A binder for this site on the DUF6385 domain-containing protein from Sporomusa has to satisfy two kinds of chemistry at once. Its strands and loops present aromatic and aliphatic side chains that can be buried, close beside charged and polar groups that need partners if they lose their water. The starting design was a 78-residue helical minibinder. All structures and outcomes described here were computed, and none was measured in an experiment.

Target sequence: ADTALPISAATITPISASTALPISASAALPISATTITPISADTALPITTNGELLPVSVSLATTDVVFPSLTGITNGGPGFERQVLGLGQWTYGVVNASPSPNNAITYLQISPDGNNWIKDGATYTIAYNGTAALVAGVFLKYARVYYYAQDATNSAVTLNVFFQGNTVG

Starting binder sequence: SSEFFARMRAAGQEAIKNIKNEEDMQAFMREMMQFEQEFLQMRRQNPQFQADDAIRQEFQRLMDQLMQQAYQQYKRNQ

Predicted structure:
């Protein structure tokens, strides 16, 4: 026989037990809280409805990092490395924000160990006030952009570098 | 290496207080690039650091945190 648990509280008290609590109901359990507390468990919480589909929402963890005003770039070099192993998709955006006309040259580098780097994808010439998007064609643990000024002798470039991604591909 | 991250955090946070314009942001970025060069040198000089993903992740997390704070400060003064 199914017996509803009478639960009534202004604040839901956490239940903790070394053995799983057997809960059975013939109708959906009403759950209401004034503050949403994330639930984290080593084992998936079993949820069932009385023959109805359970609407769920998947929340993507996102990352959005900017490295603004990278100035004085002439011969250039690699930018900050970033571990990307936990991301399903990600993109670098590179904006040429130089105060005077000079193009920037950039390409993506990837690495399995952070010490050994290879170029992945095209080399981009980023016109004055232009923007390029760099994506990897191959999945490896680390990523960075490499950049320099097209005319390193006569003027420097300034770049704004963006890294954006999410955890589910 | 704990001393390194404390120095980086303190210097970064102090520099962030002073960000009012693009010149200040450029100065902040130059300082962060210097910390990265120091970190890379520490890794090169210590093979244990080269294999230590946790310390690489700690550097990345701190850099991301400082960059976010600096960019927010810069935007507030625009």
């Amino acid at each position: 026989a199914d017996t509803a648990l009478p639960i009534s509280a202004a604040t839901i008290t956490p239940i903790s037990a070394s053995t799983a609590l057997p809960i059975s109901a013939s109708a959906a359990l009403p759950i209401s809280a004034t503050t949403i507390t994330p639930i984290s468990a080593d084992t998936a919480l079993p949820i069932t409805t009385n023959g109805e589909l359970l609407p769920v929402s998947v929340s993507l963890a996102t990352t959005d990092v900017v490295f603004p005003s990278l100035t004085g770039i002439t011969n250039g070099g690699p930018g900050f490395e970033r571990q990307v192993l936990g991301l399903g998709q990600w993109t670098y955006g590179v904006v040429n924000a130089s105060p005077s006309p000079n193009n920037a040259i950039t390409y993506l580098q990837i690495s399995p160990d952070g010490n050994n780097w290879i170029k992945d994808g095209a080399t981009y010439t980023i016109a004055y006030n232009g923007t390029a998007a760099l994506v990897a064609g191959v999945f490896l643990k680390y990523a960075r952009v490499y950049y320099y000024a097209q005319d390193a002798t006569n003027s420097a470039v300034t770049l704004n570098v963006f890294f954006q991604g999410n955890t589910v591909g | 290496s704990s001393e390194f991250f404390a120095r980086m955090r303190a210097a970064g946070q102090e520099a962030i207080k002073n960000i009012k314009n693009e010149e200040d942001m450029q100065a902040f970025m130059r300082e962060m690039m210097q910390f990265e060069q120091e970190f890379l040198q520490m890794r090169r000089q210590n093979p244990q650091f080269q294999a230590d993903d946790a310390i690489r992740q700690e550097f990345q997390r701190l850099m991301d945190q400082l960059m976010q704070q600096a960019y927010q400060q810069y935007k507030r003064n625009q």

The binder met the target with its second and fourth helices. Each round made one mutation in the running best, initially the starting design, and was compared with it.

Round 1 changed Glu36 to Gln in the second helix, where the glutamate lay against the target's loop residue Phe80. The variant came out behind in the prediction. Gln36 kept that contact and added a hydrogen bond to the backbone of target Gly79, so the contacts did not explain the loss. The negative charge may have mattered, although it had no salt-bridge partner on the target.

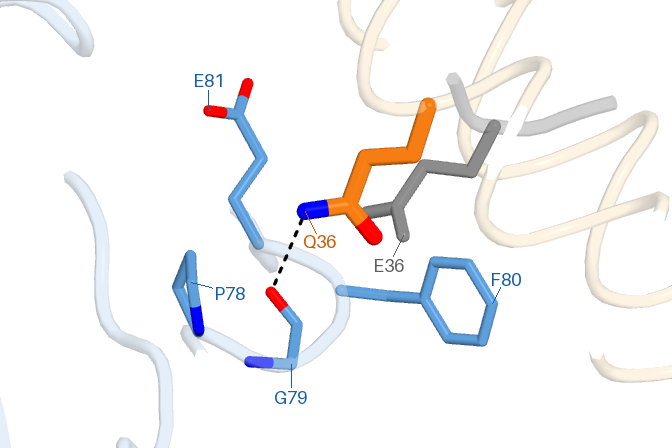
Glu36 to Gln near target Pro78, Gly79, Phe80 and Glu81, with the old side chain in gray, the new one in orange and the target's residues in blue. The close-ups each come from a single predicted structure, whose polar contacts are dashed; the text counts only contacts that most of the models share.

Round 2 changed Glu36 to Lys, reversing the charge next to target Phe80. This design fell far behind in the prediction, and no reliable bound arrangement emerged. The order of acid, then amide, then amine suggested a preference for negative charge here.

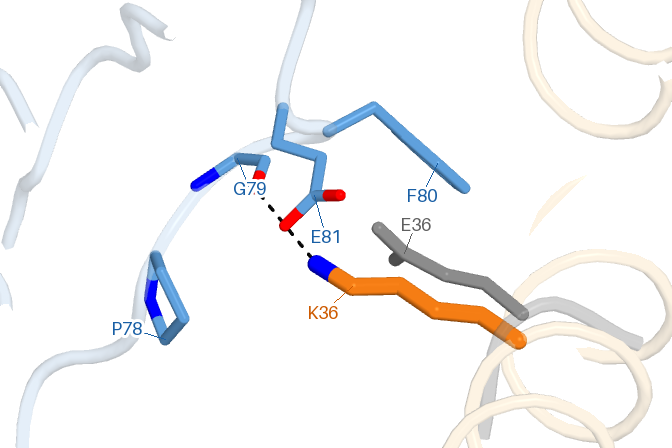
Glu36 to Lys, shown with target Pro78 through Glu81.

In round 3, the mutation was Gln26 to Arg, at a second-helix position that rested on the target's strand residue Thr71. The result was expected to be a weaker binder. Arg26 still touched Thr71 and also hydrogen-bonded to it. That bond may not have repaid the cost of restraining a long, charged side chain.

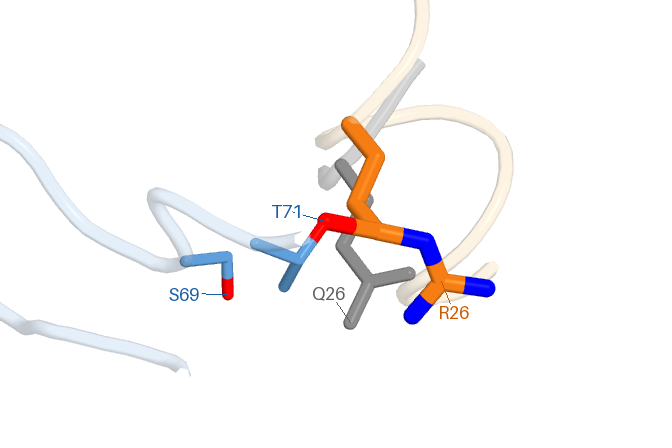
Gln26 to Arg beside target Ser69 and Thr71.

Round 4 took Gln26 to Thr, shortening the side chain that met target Thr71. It came out behind in the prediction. Thr26 preserved the contact, and binder Glu36 gained a hydrogen bond to the backbone of target Glu81, leaving no obvious cause at the interface. Threonine's branched side chain is less suited to a helix than glutamine, which may have contributed.

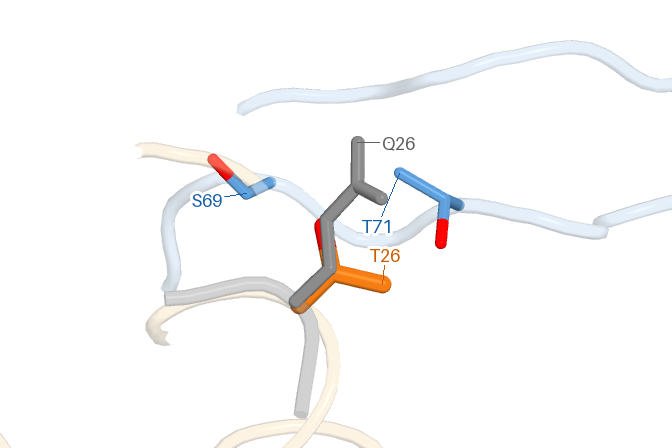
Gln26 to Thr, with target Ser69 and Thr71 drawn.

Round 5 changed Gln60 to Tyr in the fourth helix. The glutamine lay along target Arg82 and hydrogen-bonded to the backbone of target Gln83. The variant was expected to be a much weaker binder, and could not be placed on the target with confidence. A large ring probably could not reproduce a backbone bond made by a slender, flexible amide.

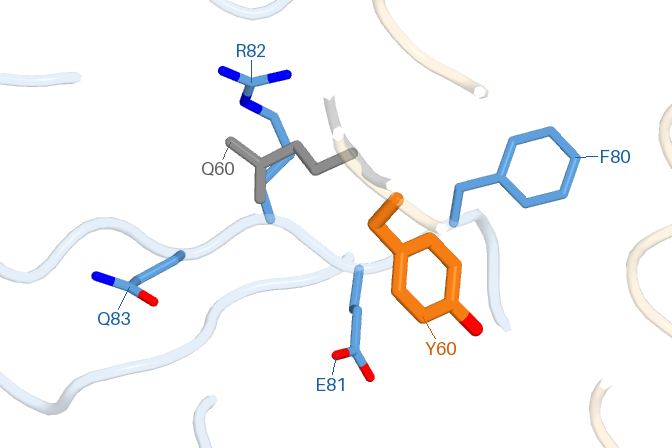
Gln60 to Tyr and target residues Phe80, Glu81, Arg82 and Gln83.

Round 6 changed the binder's Asp64 to Glu. This fourth-helix aspartate touched target Val65 and formed a salt bridge with target Arg82. The prediction put the variant far behind, with its bound position uncertain. Since the charge was unchanged, the extra methylene presumably carried the carboxylate out of a favorable geometry.

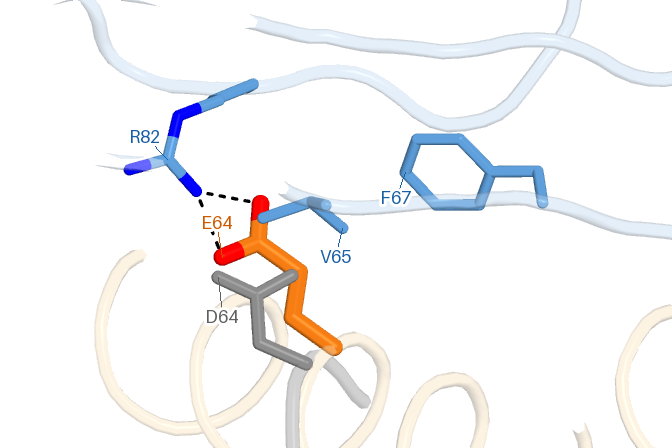
Binder Asp64 to Glu near target Val65, Phe67 and Arg82.

In round 7, binder Asp64 was changed to Thr, putting a short, neutral residue in place of the one that engaged target Val65 and Arg82. A much weaker binder was predicted, again without a dependable model of the complex. Threonine cannot form a salt bridge, and together with the glutamate result this implied that both charge and length mattered.

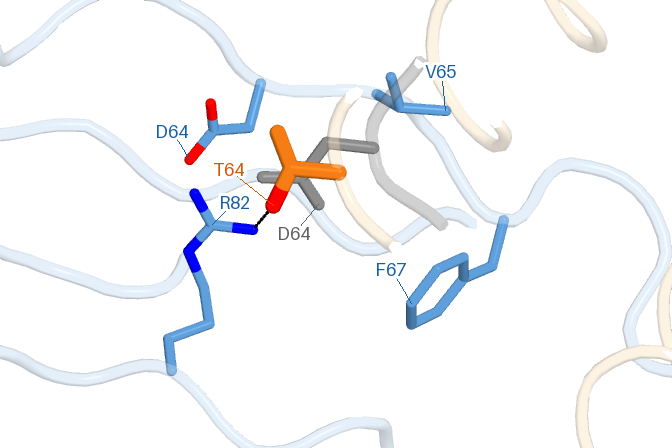
Binder Asp64 to Thr, shown with the target's own Asp64, Val65, Phe67 and Arg82.

Round 8 changed Asp53 to Thr, also in the fourth helix. The aspartate made a salt bridge with target Lys141 and a hydrogen bond with target Tyr142. The design came out behind in the prediction. Thr53 only grazed target Gln83 and Lys141, while binder Arg56 exchanged a hydrogen bond with target Asn115 for one with Tyr142. Loss of the charge pair was the likeliest cause.

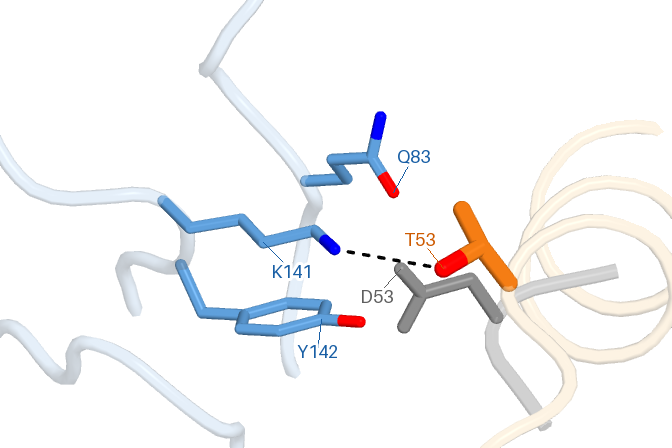
Asp53 to Thr beside target Gln83, Lys141 and Tyr142.

Round 9 tested Gln60 to His, at the residue that contacted target Arg82 and the Gln83 backbone. This variant was expected to bind much more weakly, and its placement was unresolved. Histidine is smaller than tyrosine and can also hydrogen-bond, so the two results suggested that a rigid ring lacked the reach and orientation of glutamine here.

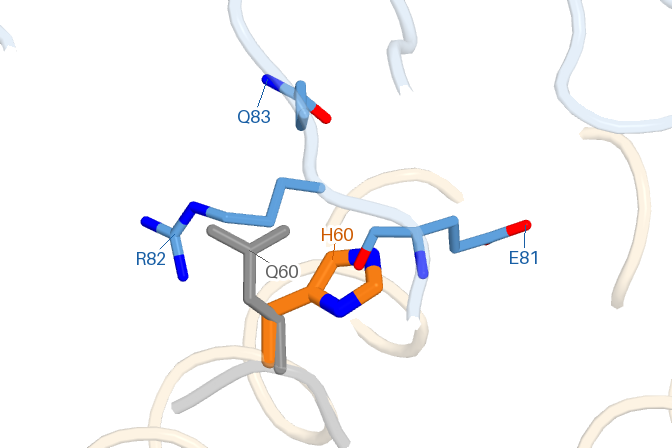
Gln60 to His, with target Glu81, Arg82 and Gln83.

Round 10 changed Met29 to Trp in the second helix, where the methionine nestled against target Phe67, Pro68 and Leu70. The variant finished far behind in the prediction and gave no trustworthy bound structure. Although the surroundings were hydrophobic, they probably had no room for an indole.

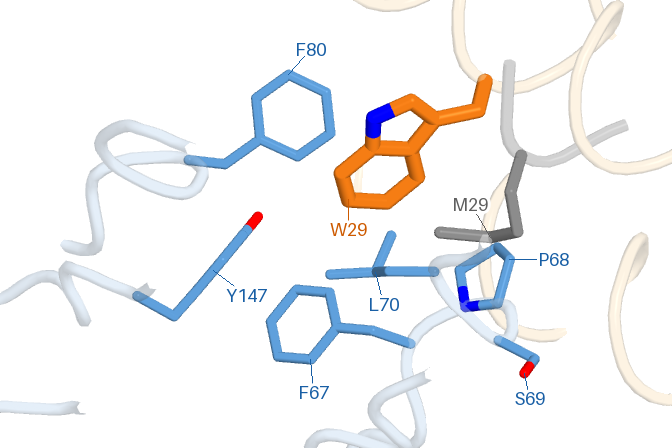
Met29 to Trp among target Phe67, Pro68, Ser69, Leu70, Phe80 and Tyr147.

In round 11, the binder's Met67 was changed to Phe. This fourth-helix methionine contacted the rings of target Phe67 and Phe80. The outcome was a much weaker predicted binder, with no well-defined position on the target. Methionine can bend to fit against aromatic rings, and a stiff phenyl group may have crowded them instead.

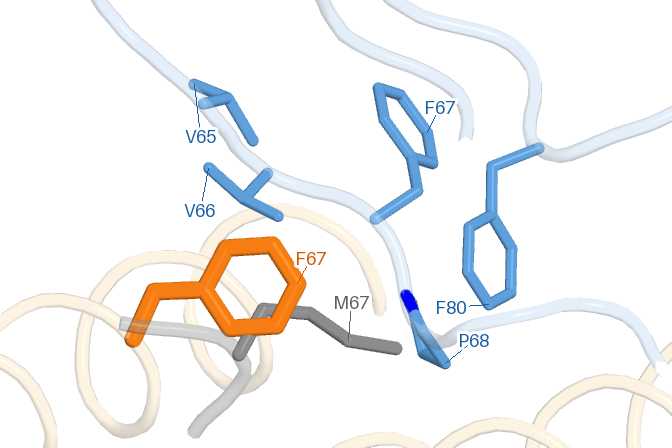
Binder Met67 to Phe near target Val65, Val66, Phe67, Pro68 and Phe80.

Round 12 changed the binder's Tyr71 to Phe, removing the hydroxyl from a fourth-helix ring that covered target Val66 and Pro68. It came out behind in the prediction. Phe71 retained Val66 but lost Pro68. The tyrosine had made no hydrogen bond to the target, so its hydroxyl may have served to extend or position the ring against the proline.

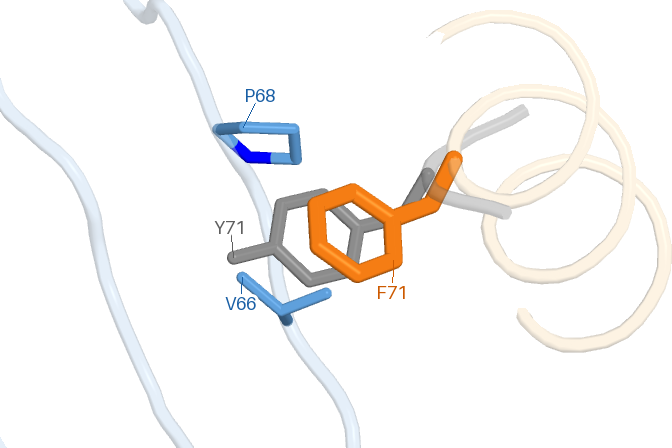
Binder Tyr71 to Phe, shown with target Val66 and Pro68.

Round 13 changed Met29 to Thr, placing a small polar residue where methionine touched target Phe67, Pro68 and Leu70. The variant came out far ahead in the prediction and became the running best. Thr29 gave up Phe67, hydrogen-bonded to the backbone of Pro68, and contacted target Ser69, Leu70 and Phe80.

The surrounding interface shifted too. Binder Met32 reached target Phe80, Met33 reached target Gly79, and Glu36 bonded to the backbone of target Glu81. Binder Gln26 lost its contact with target Thr71, while binder Asp53 and Arg56 lost their hydrogen bonds to target Tyr142 and Asn115, respectively. A smaller side chain plausibly let the helix settle closer while satisfying a backbone carbonyl, which would also fit the tryptophan result.

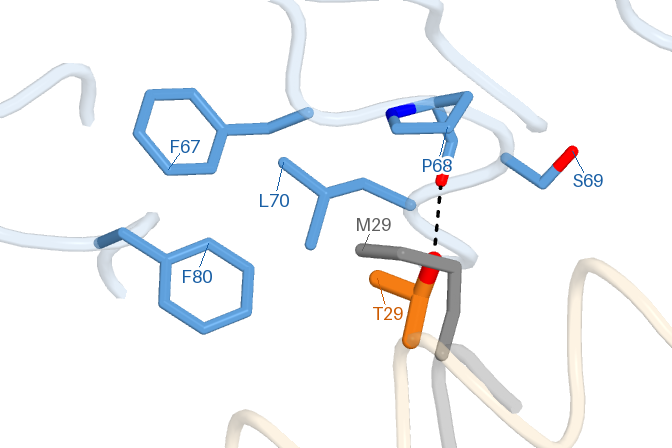
Met29 to Thr among target Phe67, Pro68, Ser69, Leu70 and Phe80.

Round 14 changed Arg56 to Tyr in the fourth helix of the Thr29 design. There the arginine formed a salt bridge with target Glu81 and both touched and hydrogen-bonded to target Tyr142. The variant was expected to be a stronger binder and took over as the running best. Tyr56 hydrogen-bonded to Glu81 and lay against target Arg82, Gln83 and Tyr142. Binder Arg43 gained a hydrogen bond to Tyr142, and binder Asp53 one to Gln83. The ring's broader contact apparently outweighed the salt bridge, with the hydroxyl still giving Glu81 a partner.

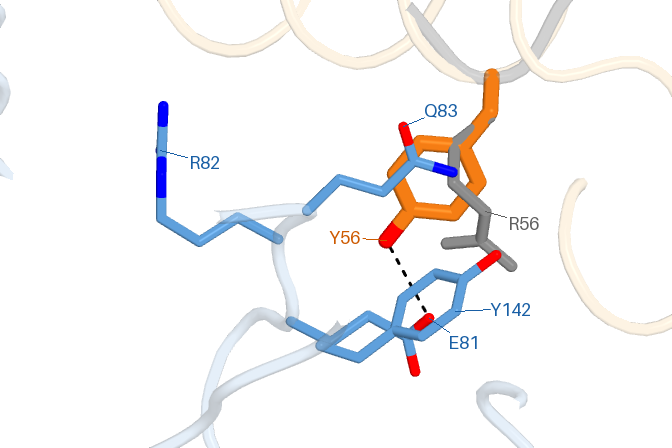
Arg56 to Tyr beside target Glu81, Arg82, Gln83 and Tyr142.

Round 15, on the design carrying Thr29 and Tyr56, changed Met33 to His. This second-helix methionine rested on target Gly79 and Phe80. The two designs came out about level in the prediction, and Met33 was retained. His33 kept both contacts and added a hydrogen bond to the backbone of target Pro78, a gain perhaps offset by the cost of stripping water from a polar ring.

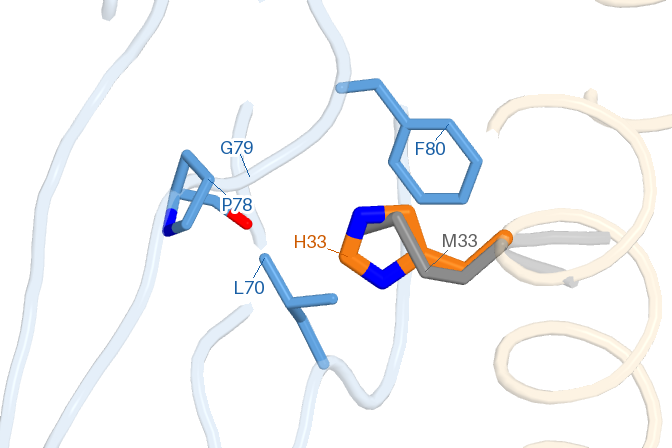
Met33 to His, with target Leu70, Pro78, Gly79 and Phe80 drawn.

Round 16 changed Arg43 to Tyr in the second helix, where the arginine hydrogen-bonded to target Tyr142. Predicted binding was essentially unchanged, and the running best stood. Tyr43 only brushed target Gln83 and Tyr142, but the neighboring binder Arg44 formed a salt bridge with target Glu81 and contacted target Gly114, bonding to its backbone. The neighbor may have made up for the lost interaction.

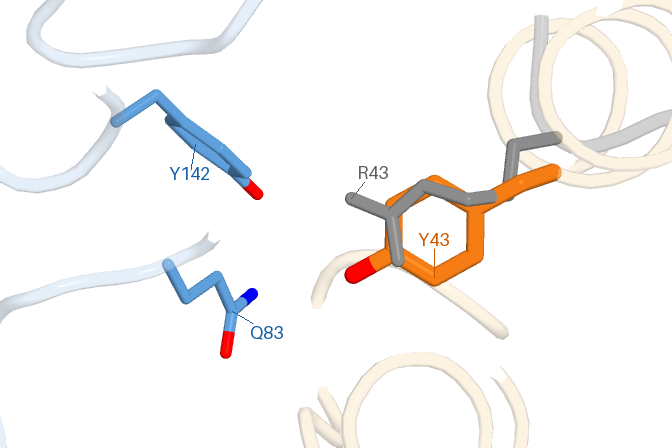
Arg43 to Tyr near target Gln83 and Tyr142.

The best design overall carried Met29 to Thr and Arg56 to Tyr. It came out far ahead of the starting design in the prediction, with a confidently modelled interface.

Final binder sequence: SSEFFARMRAAGQEAIKNIKNEEDMQAFTREMMQFEQEFLQMRRQNPQFQADDAIYQEFQRLMDQLMQQAYQQYKRNQ

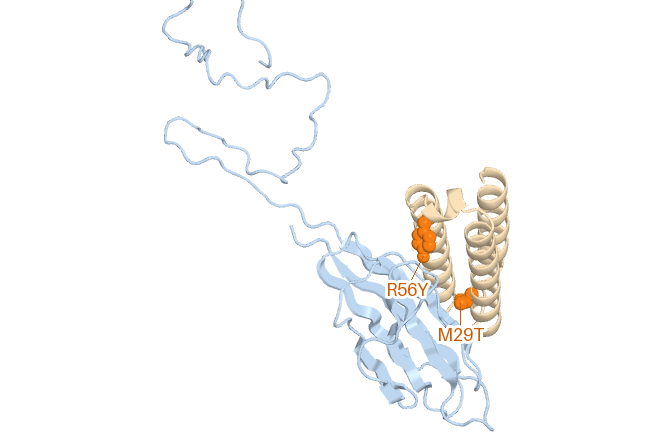
The whole final complex, with the target in pale blue, the binder in pale orange and the side chains that differ from the start as orange spheres.

The predictions favored a binder that surrounded target Phe80 and covered the strand from Val65 to Leu70, using compact or flexible side chains. On the binder, this meant a small hydrogen-bonding threonine at position 29 facing the Pro68 backbone, methionine at 67 against the aromatic rings, and tyrosine at 71 over Val66 and Pro68. Methionines at 25, 32 and 63 also lined this surface but were not varied.

Across the polar part of the site, the predictions favored binder Asp64 paired with target Arg82, Asp53 paired with target Lys141, and Gln60 reaching the target's Gln83 backbone. Position 56 did better with a tyrosine that could both cover surface and bond to target Glu81. Glutamate was preferred at binder position 36 and glutamine at 26, while 33 tolerated histidine and 43 tolerated tyrosine. The changes most strongly disfavored were aromatic rings at 29, 60 and 67, a positive charge at 36, and a longer or neutral side chain at 64. An added hydrogen bond did not by itself improve a prediction, so size, charge and fit need to be weighed with it.